Student: The target is a YbjN domain-containing protein from Eubacteriales: MAEVNMQKAKEVFDALVEMLDTRDWKYDKFEEDLVIKSGIKGEDLPIEFIIVVKPKNQVVQLLSRLPFQIPEDKRVDAAIAVCVANNGLVDGSFDYDIGDGDITFRLTCSYRESFLSADLFEYMILVSAGTIDDYNDKFFMIAKDMMSVQQFIEKENA

The starting minibinder is: REYEFITINKDENEEYEELLDEYADKLAEKLREEYGIEDVEEPIEEYKEEYRELIDELYEELEERR

Modelled complex:
Amino acid sequence: MAEVNMQKAKEVFDALVEMLDTRDWKYDKFEEDLVIKSGIKGEDLPIEFIIVVKPKNQVVQLLSRLPFQIPEDKRVDAAIAVCVANNGLVDGSFDYDIGDGDITFRLTCSYRESFLSADLFEYMILVSAGTIDDYNDKFFMIAKDMMSVQQFIEKENA
Amino acid sequence: REYEFITINKDENEEYEELLDEYADKLAEKLREEYGIEDVEEPIEEYKEEYRELIDELYEELEERR
Repeated sequence: MAEVNMQKAKEVFDALVEMLDTRDWKYDKFEEDLVIKSGIKGEDLPIEFIIVVKPKNQVVQLLSRLPFQIPEDKRVDAAIAVCVANNGLVDGSFDYDIGDGDITFRLTCSYRESFLSADLFEYMILVSAGTIDDYNDKFFMIAKDMMSVQQFIEKENA
Repeated sequence: REYEFITINKDENEEYEELLDEYADKLAEKLREEYGIEDVEEPIEEYKEEYRELIDELYEELEERR
């Protein structure tokens, strides 16, 4: 039975918190859960996210659920849009639950056999925010029947 | 690029309503000017309600972890 290294997980979490404090970036801390919660003023929509340290998997994971749901009549279209968006990403992905219409951005970094620098935590946050900013208005427009999936594909391929 | 970081919680209701109004205006302007979409009022009000539901769900999930 593999032993979970809680000490390293706590050190990783503390390093994340130290990076946020050094940058004077606002957040709420849930230390017992190894979770921080924060938000960023995006260009089109506010971006809410958490970062969780998962000791059993030895990863740090950023998760951001988009603040709207895809309605039932758009769920196949949104699945296509999510697939197209993901194909263009260097890192991270949009997870899509076709059953309830939730889109969540996820970016995960392993700390197995390594140390996570402040630069890496910054990268996770800034890449996620930039990626979400690039797409959240378009997913919103698809959800509200303001942009067709065909228009989305054409814009993405331009 | 530099982002402005914020925290949103139940006890700061006035501040997050101001945030929602700010984003409603920005999104409406973008939809009109960039995409030529003029009938934006109903979708934007739906978005604001969906955002409120998201925040309520997040707080419920966090409270259950305690």

Tutor: The complexes are computer models, so structures and binding outcomes alike are predictions, not measurements.

Student: Take Glu50Val with Leu54Tyr. Binder Glu50 touches target Phe68, hydrogen-bonds to Gln69's backbone and pairs with Lys144; binder Leu54 rests on target Arg65 and Pro67. These substitutions would impair recognition. True?

Tutor: Not true; predicted recognition holds steady. Valine keeps only Phe68, while tyrosine adds target Glu48 and a hydrogen bond to Arg65's backbone. Gains and losses may cancel. The starting design remains the template, our best so far.

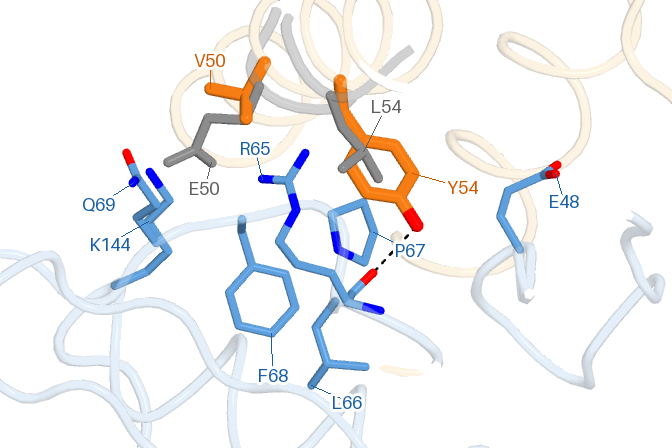
Leu54Tyr and Glu50Val (old side chains gray, new orange) beside target Glu48, Arg65, Pro67, Phe68 and Lys144 (blue). Each close-up shows one of several predicted models, with close polar atoms joined by dashes; the discussion ignores those that don't recur across predictions.

Student: Binder Tyr35 contacts target Met141, Met147 and Lys155, and binder Arg65 meets target Asp33. Does Tyr35Gly with Arg65Lys bind more tightly?

Tutor: No, about as tightly by prediction, so the template stays. The pose is uncertain, so this hardly proves either side chain dispensable.

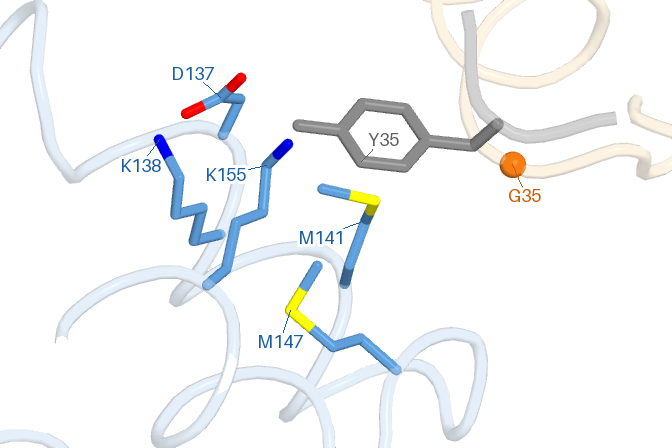
Tyr35Gly, overlaid on the earlier pose, near target Met141, Met147 and Lys155.

Student: Assume Thr7Arg and Glu50Ile. Binder Thr7 lies against target Lys26, Tyr27 and Asp28, and Glu50 against target Phe68, Gln69 and Lys144. Is binding predicted to drop?

Tutor: Yes, it is. No reliable pose shows why, though isoleucine cannot form glutamate's salt bridge.

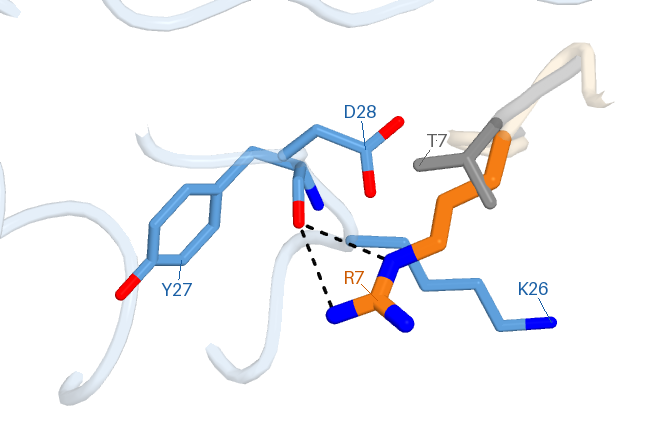
Thr7Arg beside target Lys26, Tyr27 and Asp28.

Student: Thr7Ser alters that same site, and Pro43Tyr replaces a proline touching target Lys144 and Met146. Together they would impair recognition. True?

Tutor: True, predicted recognition suffers. The placement is again doubtful, and neither substitution can be singled out.

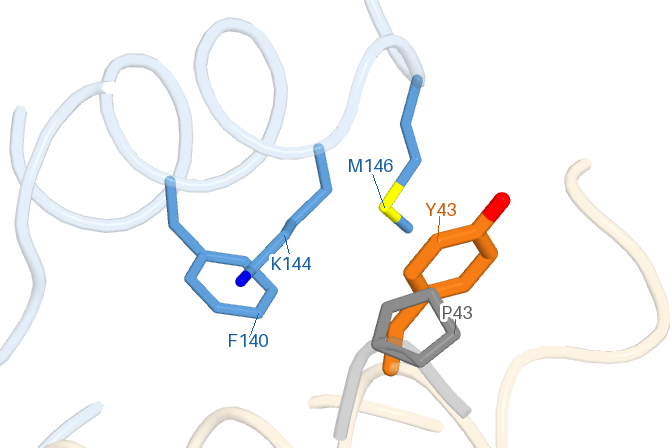
Pro43Tyr near target Phe140, Lys144 and Met146.

Student: Binder Ile6 touches target Gly39 and Lys41. Tyr23 covers target Lys41, Gly42 and Asp44 through Pro46, hydrogen-bonding to Gly42's backbone. Does Ile6Val with Tyr23Gln bind more tightly?

Tutor: Yes, more tightly in the model, and it becomes the template. Valine preserves the contacts, including a backbone hydrogen bond with Gly39. Glutamine retains Lys41, Pro46 and the Gly42 bond. A flexible amide may suit this loop's exposed backbone, though valine could contribute.

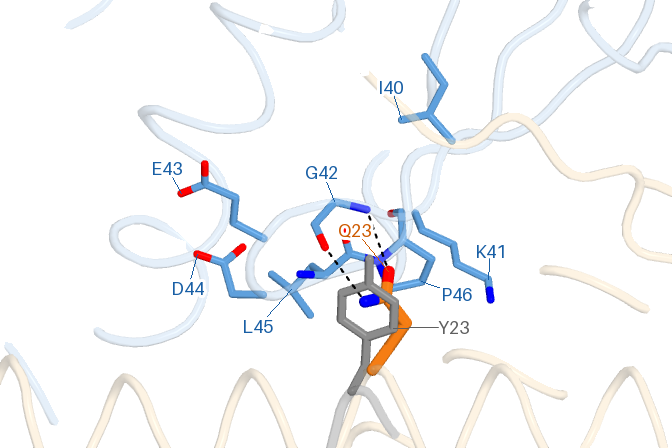
Tyr23Gln against the target loop from Ile40 to Pro46.

Student: Assume Leu62Phe, where leucine touches target Phe30 and Lys37. Is binding predicted to drop?

Tutor: No, it's predicted to rise, and the substitution carries forward. Phenylalanine reaches target Val35 and Ile50, so the larger ring probably covers these hydrophobic strand residues better.

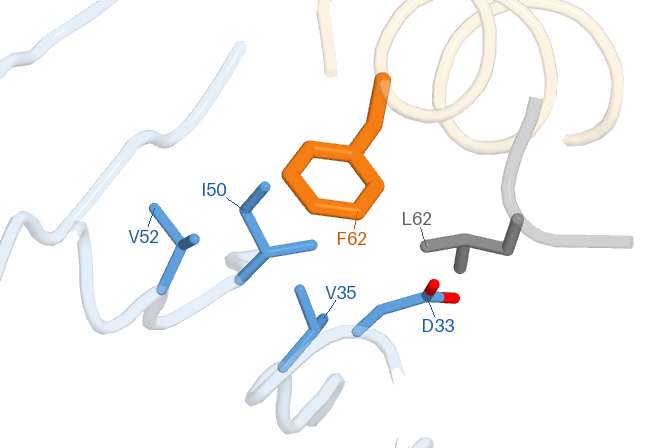
Leu62Phe, with the old binder overlaid on the new pose, near target Val35, Ile50 and Val52.

Student: Binder Tyr35 now hydrogen-bonds to target Asp137 besides touching Met141, Met147 and Lys155. Tyr35His would impair recognition. True?

Tutor: Not true; computed recognition stays about level, and we keep tyrosine. Histidine retains Asp137 and Met141, which may suffice in this template.

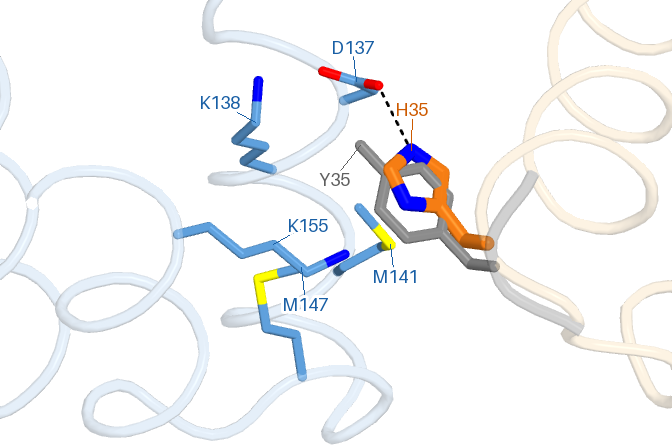
Tyr35His beside target Asp137, Met141, Met147 and Lys155.

Student: Binder Lys10 has no lasting target contact, while Tyr47 leans on target Leu45, Pro67 and Phe140. Does Lys10Arg with Tyr47Gly bind more tightly?

Tutor: Yes, tighter binding is predicted, and both enter the template. Arginine makes no lasting contact either, and glycine only grazes the target. Binder Val40 gains target Met146, and Glu50 regains Phe68. Removing the ring might let the helix settle, but neither substitution is isolated.

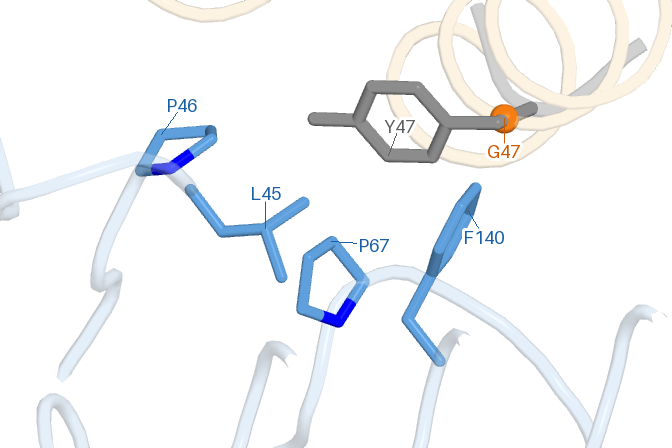
Tyr47Gly near target Leu45, Pro67 and Phe140.

Student: Assume Tyr3Trp, Lys30Thr and Leu58Ile. Tyr3 touches target Ile40, Leu126 and Ala129, Lys30 pairs with target Asp44 and Asp137, and Leu58 brushes target Lys37 and Glu48. Is binding predicted to drop?

Tutor: No, it's predicted to rise, giving a new template. Tryptophan covers Ile40, Ala129 and Asp133, threonine hydrogen-bonds to Asp44, and isoleucine settles against Lys37. Closer packing may outweigh the lost salt bridges, but the credit cannot be divided.

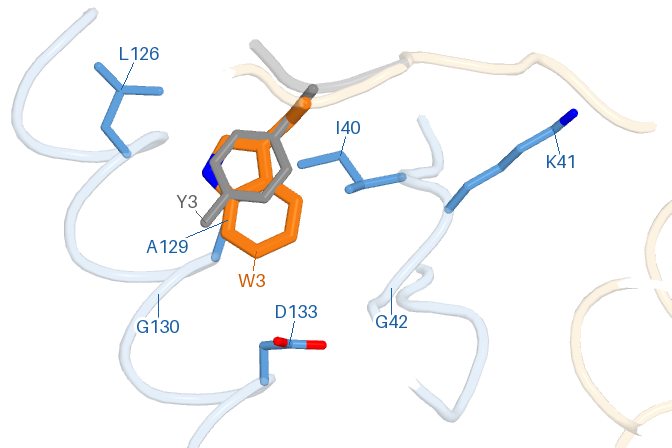
Tyr3Trp near target Ile40, Leu126, Ala129 and Asp133.

Student: Consider Tyr35His, Ile37Leu and Leu54Trp. Tyr35 touches target Met141, Met147 and Lys155; Ile37, target Met146; and Leu54, target Arg65 and Pro67. These would impair recognition. True?

Tutor: True, in the prediction. Histidine loses Met147, and leucine keeps Met146. Tryptophan adds target Glu48 and Leu66, but binder Tyr51 loses its hydrogen bond to Glu48, perhaps through crowding.

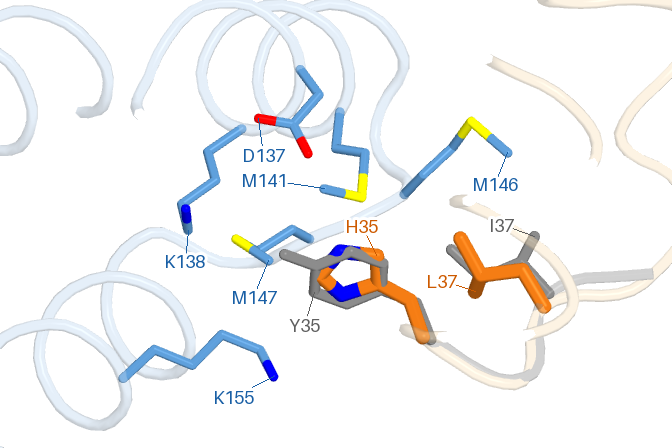
Tyr35His and Ile37Leu near target Met141, Met146, Met147 and Lys155.

Student: Does Tyr35Phe alone, beside target Met141, Met147 and Lys155, bind more tightly?

Tutor: No, less tightly by prediction. The ring keeps all three neighbors, so local contacts don't explain it. Elsewhere, binder Gln23 loses a hydrogen bond to target Asp44's backbone.

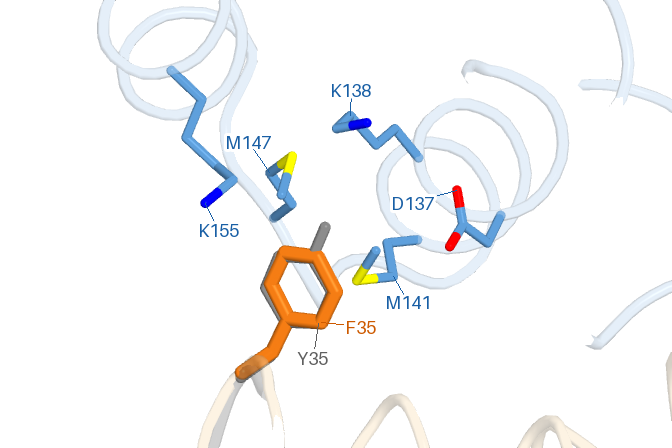
Tyr35Phe beside target Met141, Met147 and Lys155.

Student: Assume Thr7Gln and Ile8Phe. Thr7 lies along target Lys26 through Asp28, while Ile8 only skims target Lys37 and Glu48. Is binding predicted to drop?

Tutor: Yes, predicted to drop. Yet glutamine hydrogen-bonds to Tyr27's backbone and Asp28, and phenylalanine contacts Gly39, Pro46 and Glu48, with a backbone bond to Lys37. Added contacts may not repay the cost of fitting larger side chains.

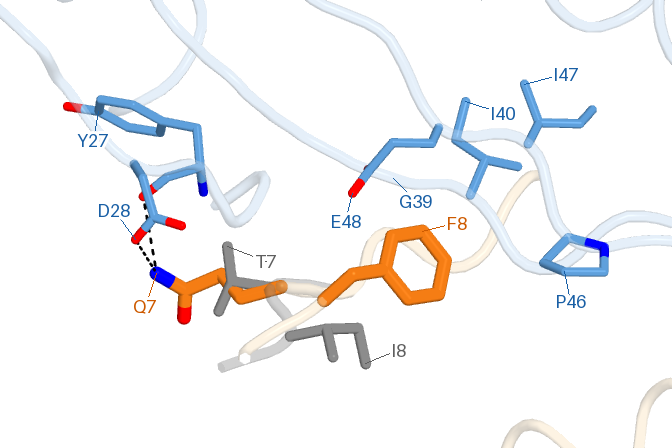
Thr7Gln and Ile8Phe near target Tyr27, Asp28, Gly39, Pro46 and Glu48.

Student: Combine Ile8Phe and Tyr35His, at those same sites, with Pro43Ala, where proline touches target Lys144 and Met146. Recognition would be impaired. True?

Tutor: True, modeled recognition weakens. Phenylalanine contacts only target Glu48, histidine only Met141, and alanine only Lys144. Thinner coverage of the target's methionines is one plausible cause.

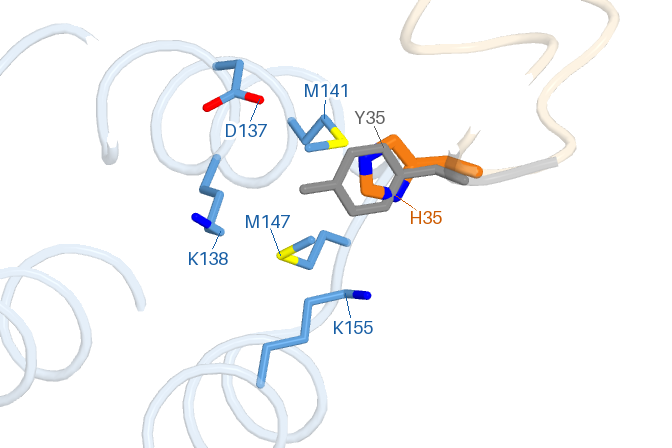
Tyr35His near target Met141, Met147 and Lys155.

Student: Binder Phe5 nestles among target Trp25, Lys26, Ile40, Phe49 and Ile125. Does Phe5Ile bind more tightly?

Tutor: No, weaker binding is predicted. Isoleucine reaches only Trp25 and Ile40, suggesting that this largely hydrophobic pocket needs the ring's size to fill it.

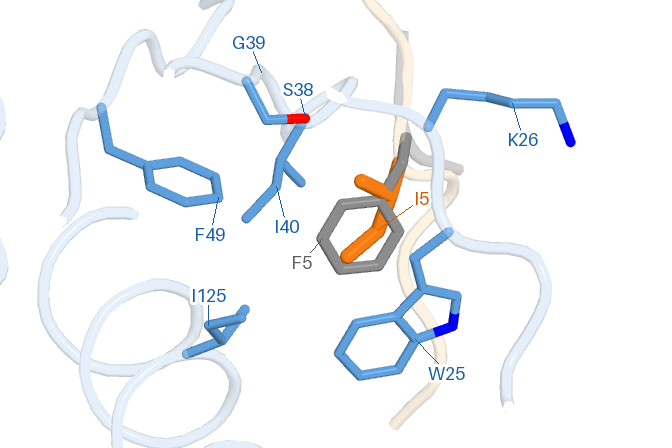
Phe5Ile among target Trp25, Lys26, Ile40, Phe49 and Ile125.

Student: Assume Ile8Phe with Glu61Asp. Ile8 skims target Lys37 and Glu48; Glu61 has no persistent target partner. Is binding predicted to drop?

Tutor: Yes, a drop is expected. Phenylalanine meets target Gly39, Pro46 and Glu48, while aspartate finds no partner. The ring may fit poorly, but aspartate also tends to weaken helices.

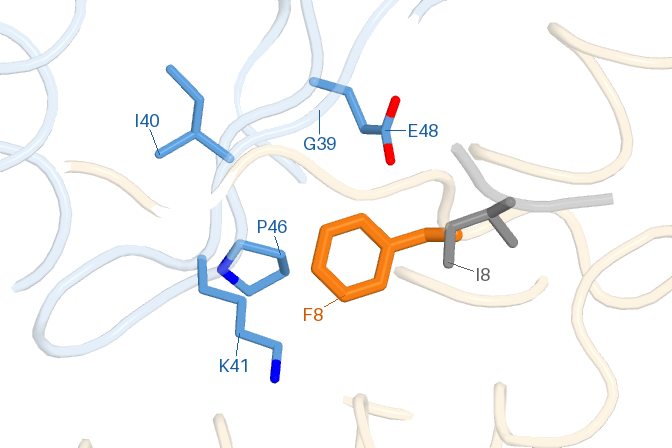
Ile8Phe beside target Gly39, Pro46 and Glu48.

Student: Take Phe5Pro, Thr7Gln and Tyr35His, whose original residues contact the target's Trp25 pocket, Lys26 through Asp28, and the Met141 patch, respectively. These would impair recognition. True?

Tutor: True, predicted recognition falls. Proline keeps only Trp25 and histidine only Met141, although glutamine hydrogen-bonds to Tyr27 and Asp28. An underfilled pocket probably contributes, as with Phe5Ile.

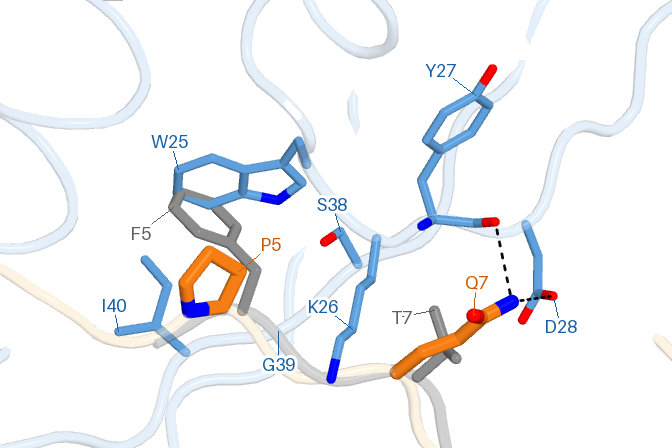
Phe5Pro and Thr7Gln beside target Trp25, Lys26, Tyr27, Asp28 and Ile40.

Student: Binder Ile37 touches target Met146. Does Ile37Leu alone bind more tightly?

Tutor: No, far less tightly by prediction. Leucine still touches Met146, but binder Ile58 loses target Lys37, and Phe62 loses target Phe30 and Lys37. Different branching might shift the helices, though the earlier combination containing Ile37Leu suffers less.

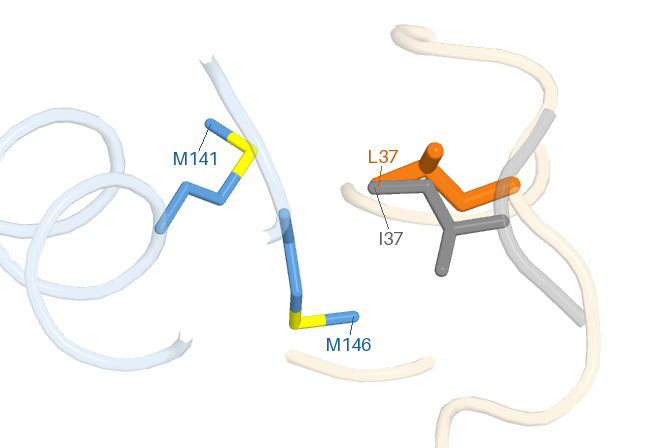
Ile37Leu near target Met141 and Met146.

Student: Assume Ile8Phe, Leu19Val and Leu54Trp. Ile8 skims target Lys37 and Glu48, Leu19 touches target Lys41, and Leu54 meets target Arg65 and Pro67. Is binding predicted to drop?

Tutor: Yes, predicted to drop sharply. Valine keeps Lys41. Both new rings press on target Glu48, and binder Tyr51 again loses its hydrogen bond there, which suggests crowding.

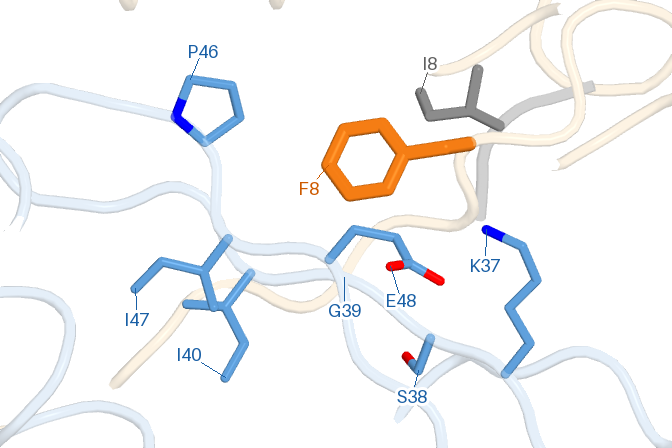
Ile8Phe near target Gly39, Pro46 and Glu48.

Student: Which design is best overall?

Tutor: The template carrying Tyr3Trp, Ile6Val, Lys10Arg, Tyr23Gln, Lys30Thr, Tyr47Gly, Leu58Ile and Leu62Phe. It has a confidently modeled interface and far better predicted binding than the start: REWEFVTINRDENEEYEELLDEQADKLAETLREEYGIEDVEEPIEEGKEEYRELIDEIYEEFEERR

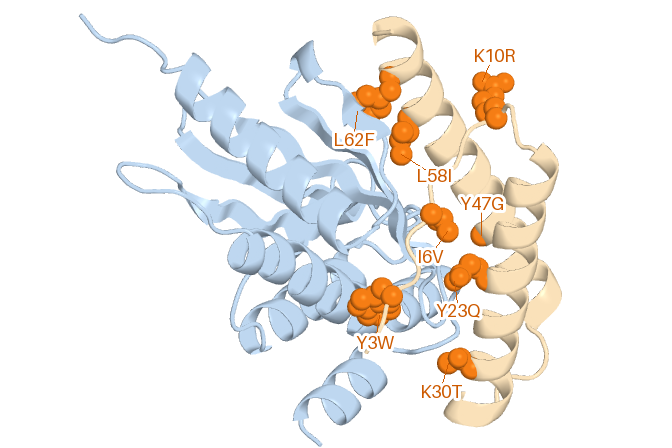
The final complex, with the target pale blue, the binder pale orange and substituted side chains as orange spheres.

Student: What does this target want from a binder?

Tutor: The predictions favor an extended segment whose backbone, at binder positions 4 and 6, pairs with target Lys41 and Gly39, with phenylalanine at 5 filling the Trp25 pocket. They favor an aromatic ring at 62 over target Val35 and Ile50, and Tyr35 and Ile37 at the target's methionine patch.

With less certainty, because they arrive in combinations, they favor tryptophan at 3, polar Gln23 and Thr30 along the target's Gly42 to Leu45 loop, glycine at 47 and isoleucine at 58. The best design also keeps binder Glu46 and Glu50 paired with target Lys144, and Tyr51 bonded to target Glu48.

The predictions disfavor shrinking Phe5, and even the conservative Tyr35Phe and Ile37Leu. Replacing Thr7 or Pro43, or introducing Phe8 or Trp54 near target Glu48, also accompanies weaker predicted binding, though always alongside other substitutions.